Q: One feature of this site stands out: a tryptophan with a phenylalanine right beside it, a broad aromatic patch for a binder to cover. The target is an N-acyl homoserine lactonase family protein from bacteria, and the binder is a 91-residue minibinder.
Target sequence: MSVTAELHDHRTSAAEHVPQGVRLHMFECGTLQCHLENIKMNQGLGEEYEIPVPWFLVEHPAGLIVIDGGNAAECADDPRAHWGEICDVYWPEMTPEQACVPAMKAAGFDPGEVRYVLQSHLHLDHTGALGAIDQFPNAEVIATRTEYDYAFAPDWFAAGGYIQKDFNKPGVPWSLLEDTEDGYDVFGDGTIRCWRTPGHSPGHQSFEVTLPNSGAMLLTVDAAYTVDHWEEKALPGFLASVVDTVRSVKKLHRLARRSGATVVTGHDPDTWPTFRHSPEAYD
Starting design: GWVPLSEEKKEKLDKLEEEFKKKYPELYEKLMKLLNDPELNEVIVEMNLKNGYTEEEIKDMKRQRFFQLFKLFVPFEIGFEEAKKLIKNFN

The predicted pose of the binder on its target:
């Protein structure tokens, strides 16, 4: 028996045999108007800053995955009625067509084919699909148990970022990952993995999507807002644990080196326009 | 980047802090616990030294961070109109 053939980690048959038809689509659910110091700690006190609100859709032979889904659709009409006073910190600027369900339908995707809604965490600009979960009749919602537990009983300083009506409601088909399930392989074939990256929030996770032609795409989400955060030159203006944030960025660097991934940071107005957005895709 | 405050604005922040502490002493202590978190401060110092800031500049950044945390968290606790009254003379 060849040790290389049986113990060889770099010969991961799932990665080398990624199915045809696995594609990553990047969507923009508008922007957040805020201040630079909300994003980069100690920088630009009072300076206006606008960040994109990305979300993602993965095509797979076994079904569709929606990742986060952006701002709630209600924010296109009356954000203060939906988000309340957090709107004085982050103002969502979006059209109704940019909401998750209309946007995916316009791109030719059927919400009934969504098998999983993956939640990076449960903050306000990441629950656009979860808030509309009744339109995804066949989906499970995957989140970490740590994020679930925290979102339902947050610390006083974090509560404003958790819009209870988006997730604290009956009938949500939760599938909660335990902390022993780091690197959870959603379809069992290595195409999409959930990697724990706590710090911005206690149960935050980032995603690695492995595509047949584009290779690995590492979606940091809020573990690293911008390239400055990725390069460890800035800290988020809001975070639950600075130690965890630093460790999670270092973890993501190790994952990116191992896979050769293209890195997509969470909210970078400088690099986000350089990626392909739906209807274009990565394959 | 970080931009230092004028001496006038430093005085205004000191007055804001004093008024806030007097009116809302329990909330002030909760905010100072966040501001004075030793793990946070160690990381901030290390990062900003690496970015080329002096130790004196980094200490001055902490005054500005008080105001950042105030704006971010305090209005949810005391109401946005009340928070606006406390900061009315600051840019």
């Amino acid at each position: 028996m060849s040790v290389t053939a049986e113990l060889h980690d770099h010969r991961t048959s799932a990665a080398e045999h990624v199915p045809q038809g696995v594609r990553l689509h990047m969507f923009e659910c508008g922007t957040l108007q805020c201040h630079l110091e909300n994003i980069k700690m100690n920088q630009g006190l009072g300076e206006e800053y606008e960040i994109p609100v990305p979300w993602f859709l993965v095509e797979h032979p076994a079904g569709l995955i929606v990742i986060d889904g952006g701002n709630a659709a209600e924010c296109a009409d009356d954000p203060r009625a939906h988000w309340g006073e957090i709107c004085d910190v982050y103002w969502p600027e979006m059209t109704p067509e940019q909401a998750c369900v209309p946007a995916m339908k316009a791109a030719g995707f059927d919400p009934g084919e969504v098998r999983y809604v993956l939640q990076s965490h449960l903050h306000l600009d990441h629950t656009g699909a979860l808030g509309a979960i009744d339109q995804f009749p066949n989906a499970e919602v995957i989140a970490t148990r740590t994020e679930y537990d925290y979102a339902f009983a947050p610390d006083w300083f974090a509560a404003g970022g958790y819009i209870q009506k988006d997730f604290n409601k009956p009938g949500v088909p939760w599938s909660l990952l335990e902390d022993t399930e780091d690197g959870y392989d959603v379809f069992g074939d290595g195409t999409i993995r959930c990697w724990r990256t706590p710090g911005h929030s206690p149960g935050h996770q980032s995603f690695e999507v492995t595509l047949p032609n584009s290779g690995a795409m590492l979606l940091t989400v809020d573990a690293a807002y911008t390239v400055d955060h990725w390069e460890e030159k800035a800290l988020p203006g809001f975070l639950a644990s600075v130690v965890d944030t630093v460790r999670s960025v270092k973890k993501l660097h190790r994952l990116a080196r191992r896979s050769g991934a293209t890195v997509v940071t969470g909210h970078d107005p400088d690099t986000w326009p350089t990626f392909r957005h739906s209807p274009e895709a990565y394959d | 980047g970080w931009v230092p405050l004028s001496e006038e604005k430093k005085e205004k922040l000191d007055k804001l802090e004093e008024e806030f502490k007097k009116k809302y002493p329990e909330l002030y202590e909760k905010l100072m616990k966040l501001l004075n978190d030793p793990e946070l401060n160690e990381v901030i110092v290390e990062m900003n030294l690496k970015n080329g800031y002096t130790e004196e500049e980094i200490k001055d950044m902490k005054r500005q961070r008080f105001f950042q945390l105030f704006k971010l968290f305090v209005p949810f606790e005391i109401g946005f109109e009340e928070a606006k009254k406390l900061i009315k003379n600051f840019n």
What does the binder put against that patch?

A: The pair is Trp156 and Phe157 of the target. Binder residues Leu27, Lys30 and Leu34 on helix 2 and Phe73 and Glu77 on helix 4 all reach Trp156, and Leu34 and Phe73 also reach Phe157. Helix 3 covers a second greasy area around target Leu235 and Val242. Every structure and every verdict here is computed, taken from a model's score of the interface and not from a binding experiment.

Q: Take L34V/F76T first. What do those two side chains do in the template?

A: Leu34 lies against target Trp156 and Phe157, while Phe76, on helix 4, covers Glu85, Ile86 and Val89. The double edit is predicted to be strongly deleterious, so the template stays. The model finds no trustworthy placement for this design, so new contacts can't be read. Both edits shrink a greasy side chain, which may cost buried surface, but the pair can't be split.

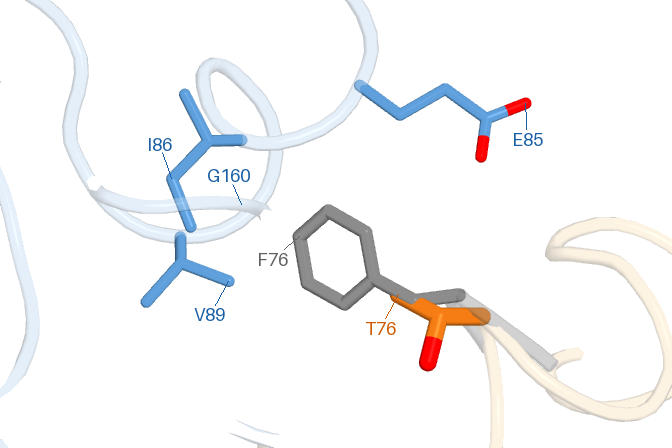
Close-up of F76T, with the old side chain in gray, the new one in orange and target residues Glu85, Ile86, Val89 and Gly160 in blue. These views use one predicted model apiece and draw its polar contacts as dashes; the text follows the consensus of the predictions, so the two can differ.

Q: Next is R65H/I78L, both on helix 4. What is at stake?

A: Arg65 rests on target Met41; Ile78 has no steady contact with the target. The pair is predicted to be neutral, and the template is kept. His65 touches Met41 and adds Asn42, while Leu78 still makes no steady contact. An aromatic ring can replace the arginine's contact here, which may be why little changes.

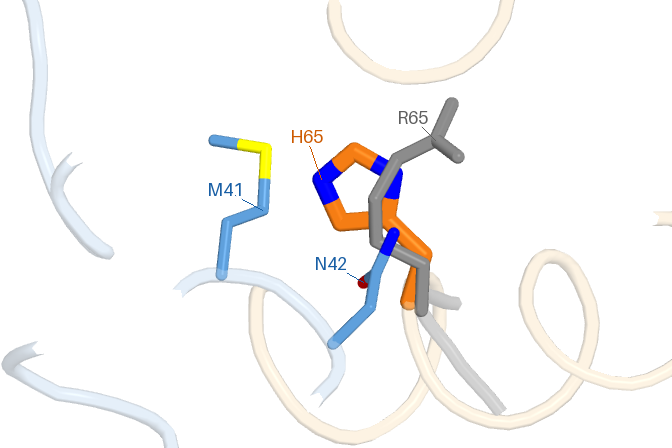
Close-up of R65H beside target residues Met41 and Asn42.

Q: What about N51D/Q68N, which alters two polar side chains?

A: Asn51, at helix 3, hydrogen-bonds through its side chain to the backbone of target Lys233. Gln68, on helix 4, does the same to the backbones of Glu37 and Asn42, and also lies against Glu37. This design, too, is predicted to be neutral and is not carried forward. Asp51 hardly meets Lys233, and Asn68 keeps only its contact with Glu37. Binder Trp2 and Gln64 pick up Asn42, which perhaps offsets the lost hydrogen bonds.

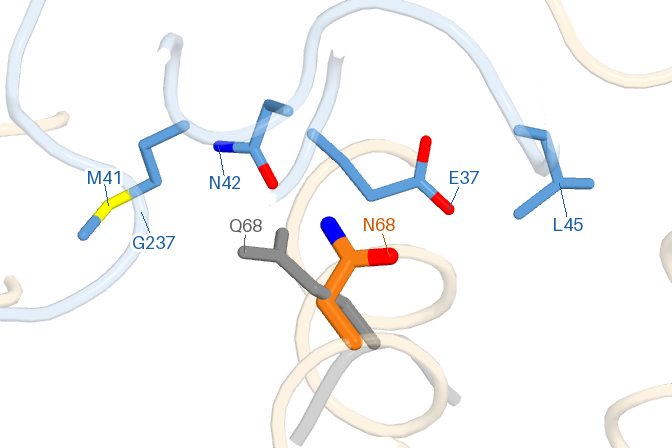
Close-up of Q68N near target residues Glu37, Met41, Asn42, Leu45 and Gly237.

Q: M47Y/L72M changes two greasy residues. Where do they sit?

A: Met47, on helix 3, covers target Lys233, Ala234 and Leu235; Leu72, on helix 4, touches Phe238. The pair is predicted to be beneficial, and both edits enter the template. Tyr47 now spans Glu232, Ala234, Leu235 and Val246, and Met72 reaches Asn38 as well as Phe238. The larger aromatic ring plausibly covers more of the surface, though the two edits aren't separated. The gain comes despite the loss of Asn51's hydrogen bond.

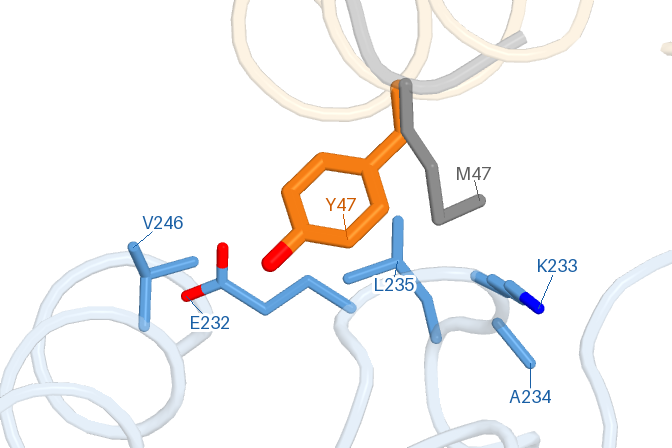
Close-up of M47Y among target residues Glu232, Lys233, Ala234, Leu235 and Val246.

Q: On that new template, what does G1D/L27E do?

A: Gly1, in the loop at the start of the chain, only grazes target Gln43 and Gly44, while Leu27 on helix 2 lies on Trp156. The design is predicted to be deleterious, and the template stands. Asp1 gains a hydrogen bond from its own backbone to Gln43, but Glu27 has no steady contact. Trading a greasy side chain for a charged one beside tryptophan is a likely cost.

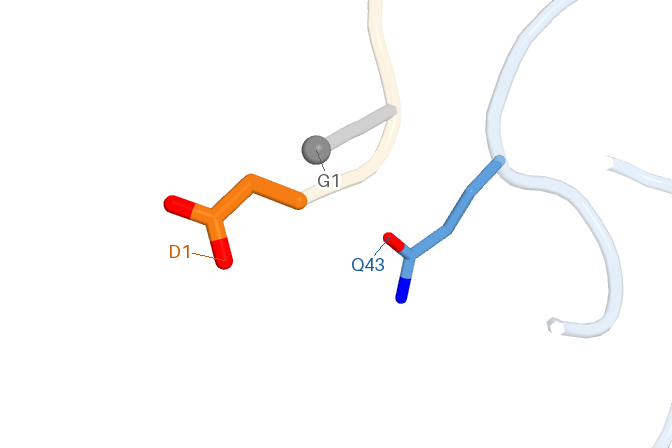
Close-up of G1D next to target residue Gln43.

Q: K30W/V43M makes two side chains bigger. What do the originals touch?

A: Lys30 lies along target Trp156, and Val43, on helix 3, fits against Leu235 and Val242. Together the edits are predicted to be strongly deleterious, so neither is kept. Trp30 does touch both Trp156 and Phe157, and Met43 moves to Val243 and Val246. Meanwhile binder Leu34 loses both aromatics and Phe73 loses Phe238. The added bulk may be displacing neighbors that already fit.

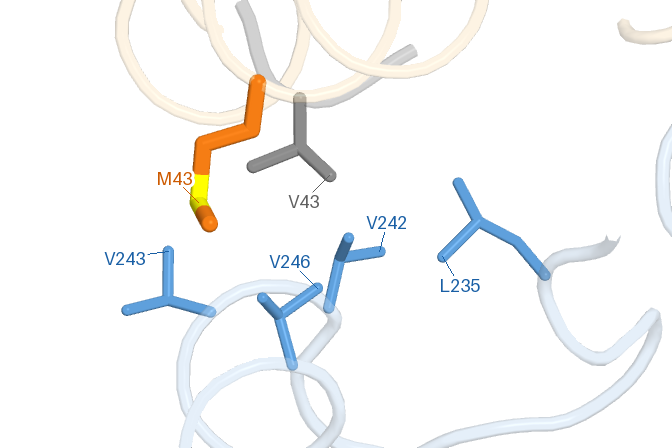
Close-up of V43M with target residues Leu235, Val242, Val243 and Val246.

Q: Then K30E/I44Y: a charge reversal and a new ring?

A: Lys30 is again the residue on target Trp156; Ile44, on helix 3, sits on Met41. The verdict is that this design is predicted to be deleterious, leaving the template as it was. Glu30 still touches Trp156, and Tyr44 adds contact and a hydrogen bond with Asn42. The contacts look richer, so they don't explain the result. The reversed charge is one suspect, unproven here.

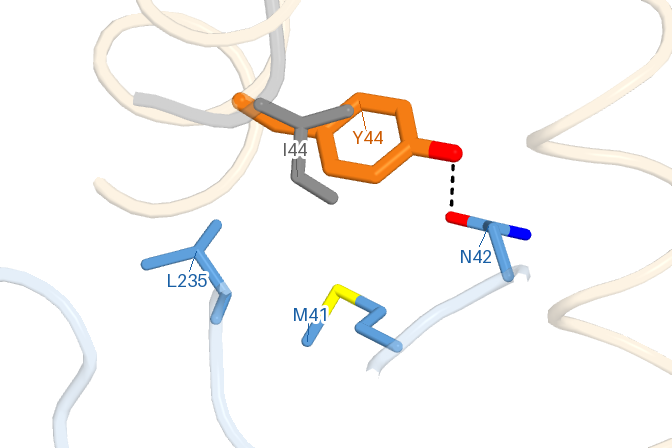
Close-up of I44Y near target residues Met41, Asn42 and Leu235.

Q: K30E returns with a different partner in K30E/Q68H. What does position 68 offer now?

A: In the current template, Gln68 touches target Glu37 without a steady hydrogen bond, and Lys30 covers Trp156. This pair is also predicted to be deleterious, and the template is unchanged. Yet His68 gains a side-chain hydrogen bond to the backbone of Glu37 and touches Gly237, while Glu30 stays on Trp156. Since position 68 gains contacts, K30E is the likelier source of the cost, but that is only an inference.

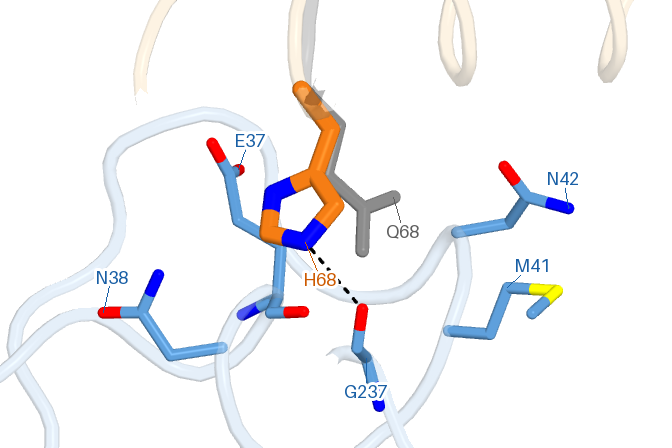
Close-up of Q68H among target residues Glu37, Asn38, Met41, Asn42 and Gly237.

Q: P75E/F76P moves a proline one place along helix 4. What is there to start with?

A: Pro75 only brushes target Glu85, whereas Phe76 covers Glu85, Ile86 and Gly160. The edits are predicted to be strongly deleterious, and they are dropped. Glu75 has no steady contact and Pro76 makes only faint ones. The binder also loses the Lys71 salt bridge to Glu37, Glu77's contact with Trp156 and Phe80's with Glu85. Proline fits poorly inside a helix, which could explain such widespread losses.

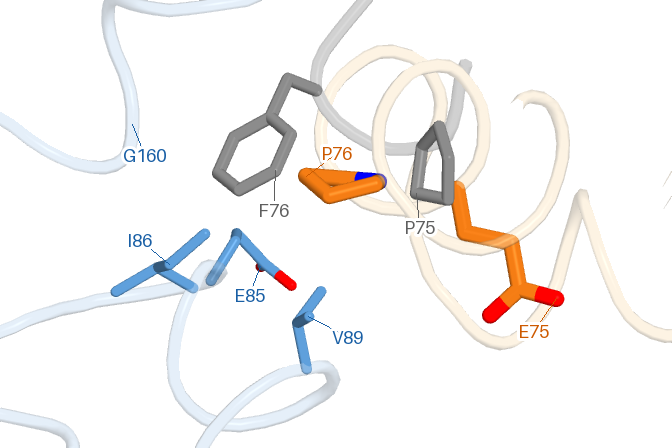
Close-up of F76P and P75E beside target residues Glu85, Ile86, Val89 and Gly160.

Q: What does K71L/F73N replace?

A: It replaces a charge and a ring on helix 4. Lys71 forms a salt bridge with target Glu37, and Phe73 covers Trp156, Phe157 and Phe238. The design is predicted to be deleterious, so both originals remain. Leu71 barely reaches Glu37 and Val89, and Asn73 keeps the Trp156 and Phe157 contacts but loses Phe238. Losing the opposite charge to Glu37 and an aromatic side chain both plausibly hurt.

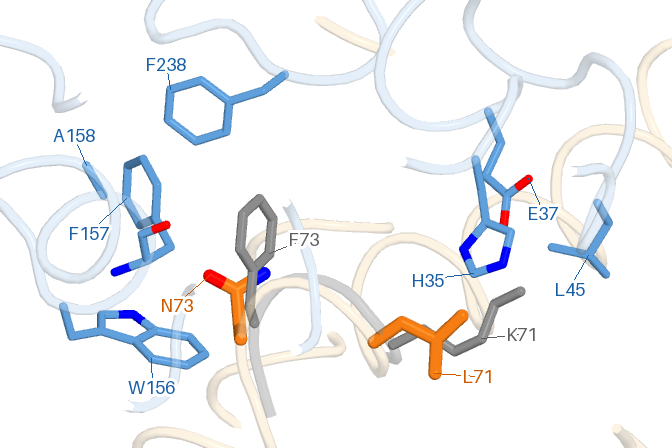
Close-up of F73N and K71L around target residues His35, Glu37, Leu45, Trp156, Phe157, Ala158 and Phe238.

Q: And L40F/E77D?

A: Leu40, on helix 3, touches target Val242, and Glu77, on helix 4, lies against Trp156. Here the pair is predicted to be neutral, and the template carries on without it. Phe40 spreads over Met41, Leu239 and Val242, while the shorter Asp77 loses its steady contact. The gain at one site may balance the loss at the other.

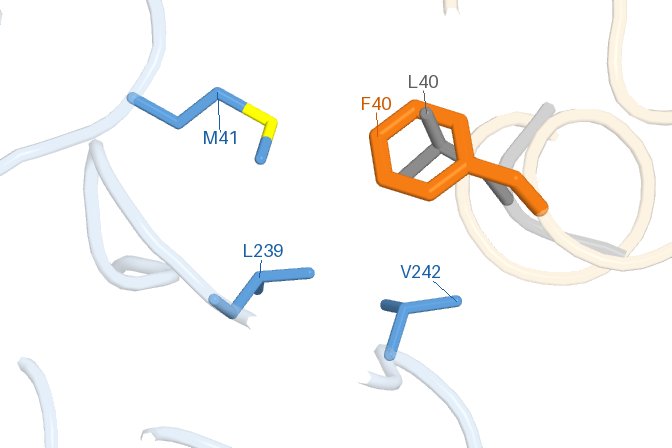
Close-up of L40F with target residues Met41, Leu239 and Val242.

Q: M72R/F76Q puts polar groups at two greasy positions. What do they cover?

A: Met72 touches target Asn38 and Phe238, and Phe76 covers Glu85, Ile86 and Gly160. The change is predicted to be deleterious; the template holds. Arg72 shifts to Val89, and Gln76 only skims its old neighbors. Polar side chains likely make poorer cover for greasy Phe238 and Ile86.

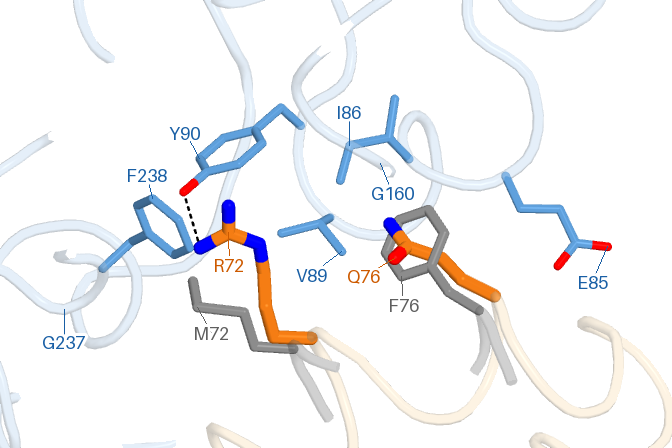
Close-up of M72R and F76Q near target residues Glu85, Ile86, Val89, Tyr90, Gly160, Gly237 and Phe238.

Q: K30M/Y47K revisits two positions. What would be given up?

A: Lys30's place on target Trp156, and Tyr47's contacts with Glu232, Ala234, Leu235 and Val246. Together the edits are predicted to be strongly deleterious, and the template keeps both residues. The model gives no reliable placement, so no new contacts can be compared. Lysine could in principle suit Glu232, but it lacks the ring that covers the greasy neighbors.

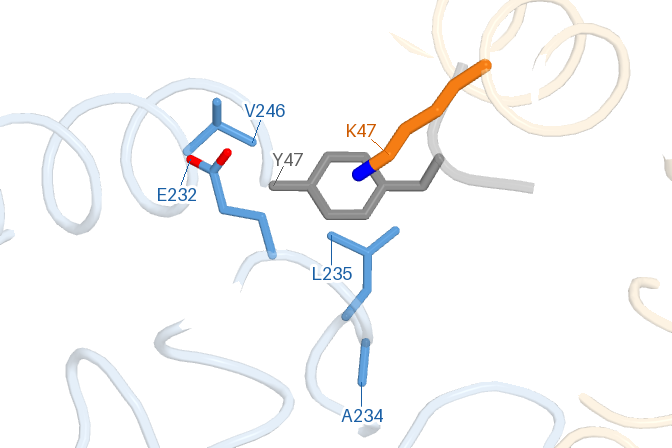
Close-up of Y47K, laid onto the earlier design's pose, with target residues Glu232, Ala234, Leu235 and Val246.

Q: Now N51Q/Q68H, with histidine at 68 again. What do the old residues do?

A: Asn51 only grazes target Glu232 and Lys233, and Gln68 touches Glu37. This pair is predicted to be beneficial, and both edits join the template. Gln51, one carbon longer, settles against Lys233. His68 hydrogen-bonds to the backbone of Glu37 and to Asn38, and touches Glu37 and Gly237. More reach and more polar contact are the likely gains, with credit shared between the two.

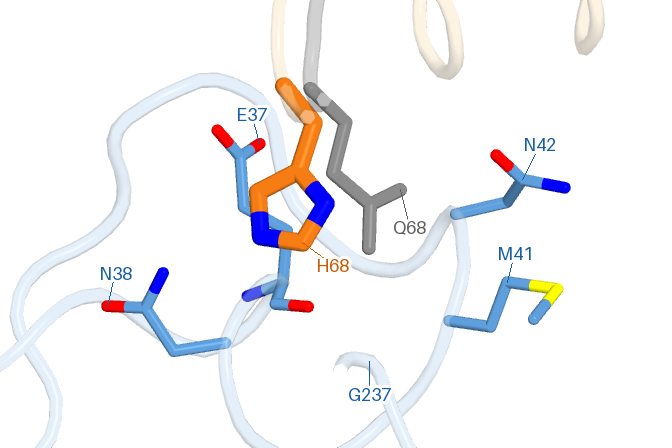
Close-up of Q68H beside target residues Glu37, Asn38, Met41, Asn42 and Gly237.

Q: H68V/M72I tests that histidine and its neighbor on helix 4. What happens?

A: His68 holds the Glu37 and Asn38 contacts just described, and Met72 lies on target Phe238. The design is predicted to be strongly deleterious, so the template is unchanged. Val68 keeps only its contact with Glu37, and Ile72 barely meets Asn38 and Val89. Valine can't form the side-chain hydrogen bonds, a probable part of the cost.

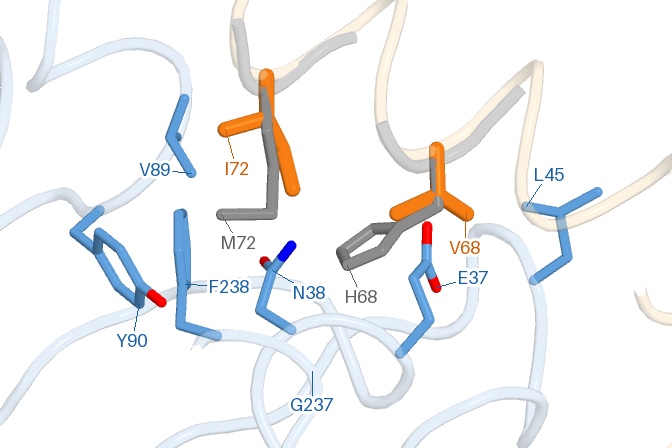
Close-up of H68V and M72I among target residues Glu37, Asn38, Leu45, Val89, Tyr90, Gly237 and Phe238.

Q: And I44L/M61L, which swaps greasy for greasy?

A: Ile44 sits on target Met41, and Met61, on helix 4, on Asn42. The pair is predicted to be deleterious, and the template keeps its residues. Leu44 gains Asn42 and Leu235, and Leu61 adds a backbone hydrogen bond to Asn42. However, Arg65 leaves Met41 and His68 loses its hydrogen bond to Glu37. Those losses may matter, but the contacts alone don't settle it.

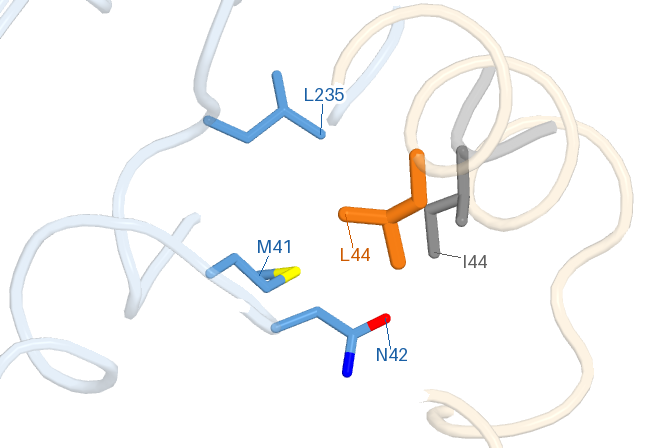
Close-up of I44L with target residues Met41, Asn42 and Leu235.

Q: So which design stands as the best?

A: The one carrying M47Y, N51Q, Q68H and L72M. Against the starting design, the four edits together are predicted to be strongly beneficial.
Best design: GWVPLSEEKKEKLDKLEEEFKKKYPELYEKLMKLLNDPELNEVIVEYNLKQGYTEEEIKDMKRQRFFHLFKMFVPFEIGFEEAKKLIKNFN

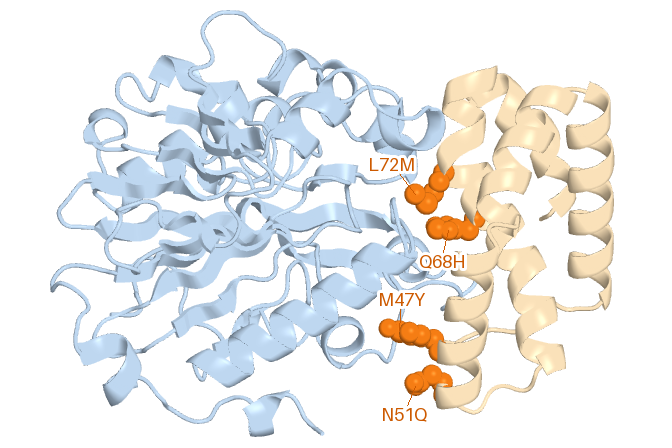
The whole final complex, with the target in pale blue, the binder in pale orange and the side chains that differ from the start as orange spheres.

Q: What, then, does this target want from a binder?

A: The predictions favor greasy cover over Trp156 and Phe157, from Leu27, Leu34 and Phe73, with Lys30 left alone: tryptophan, glutamate and methionine there all came in deleterious pairs. They favor phenylalanine at 76, against Glu85 and Ile86, since threonine, proline and glutamine each came in a deleterious design. On helix 3, a tyrosine at 47 suits the mixed surface from Glu232 to Val246, and a glutamine at 51 can reach Lys233. On helix 4, histidine at 68 offers polar contacts to Glu37 and Asn38, though it did not rescue K30E; lysine at 71 answers Glu37's charge, and methionine at 72 covers Phe238. Positions 40 and 65 look more tolerant. What to avoid is polar or shrunken side chains on the greasy patches, proline within helix 4, and extra bulk where neighbors already fit. Most edits came in pairs, so these are leanings, and a longer list of contacts did not always mean a better prediction.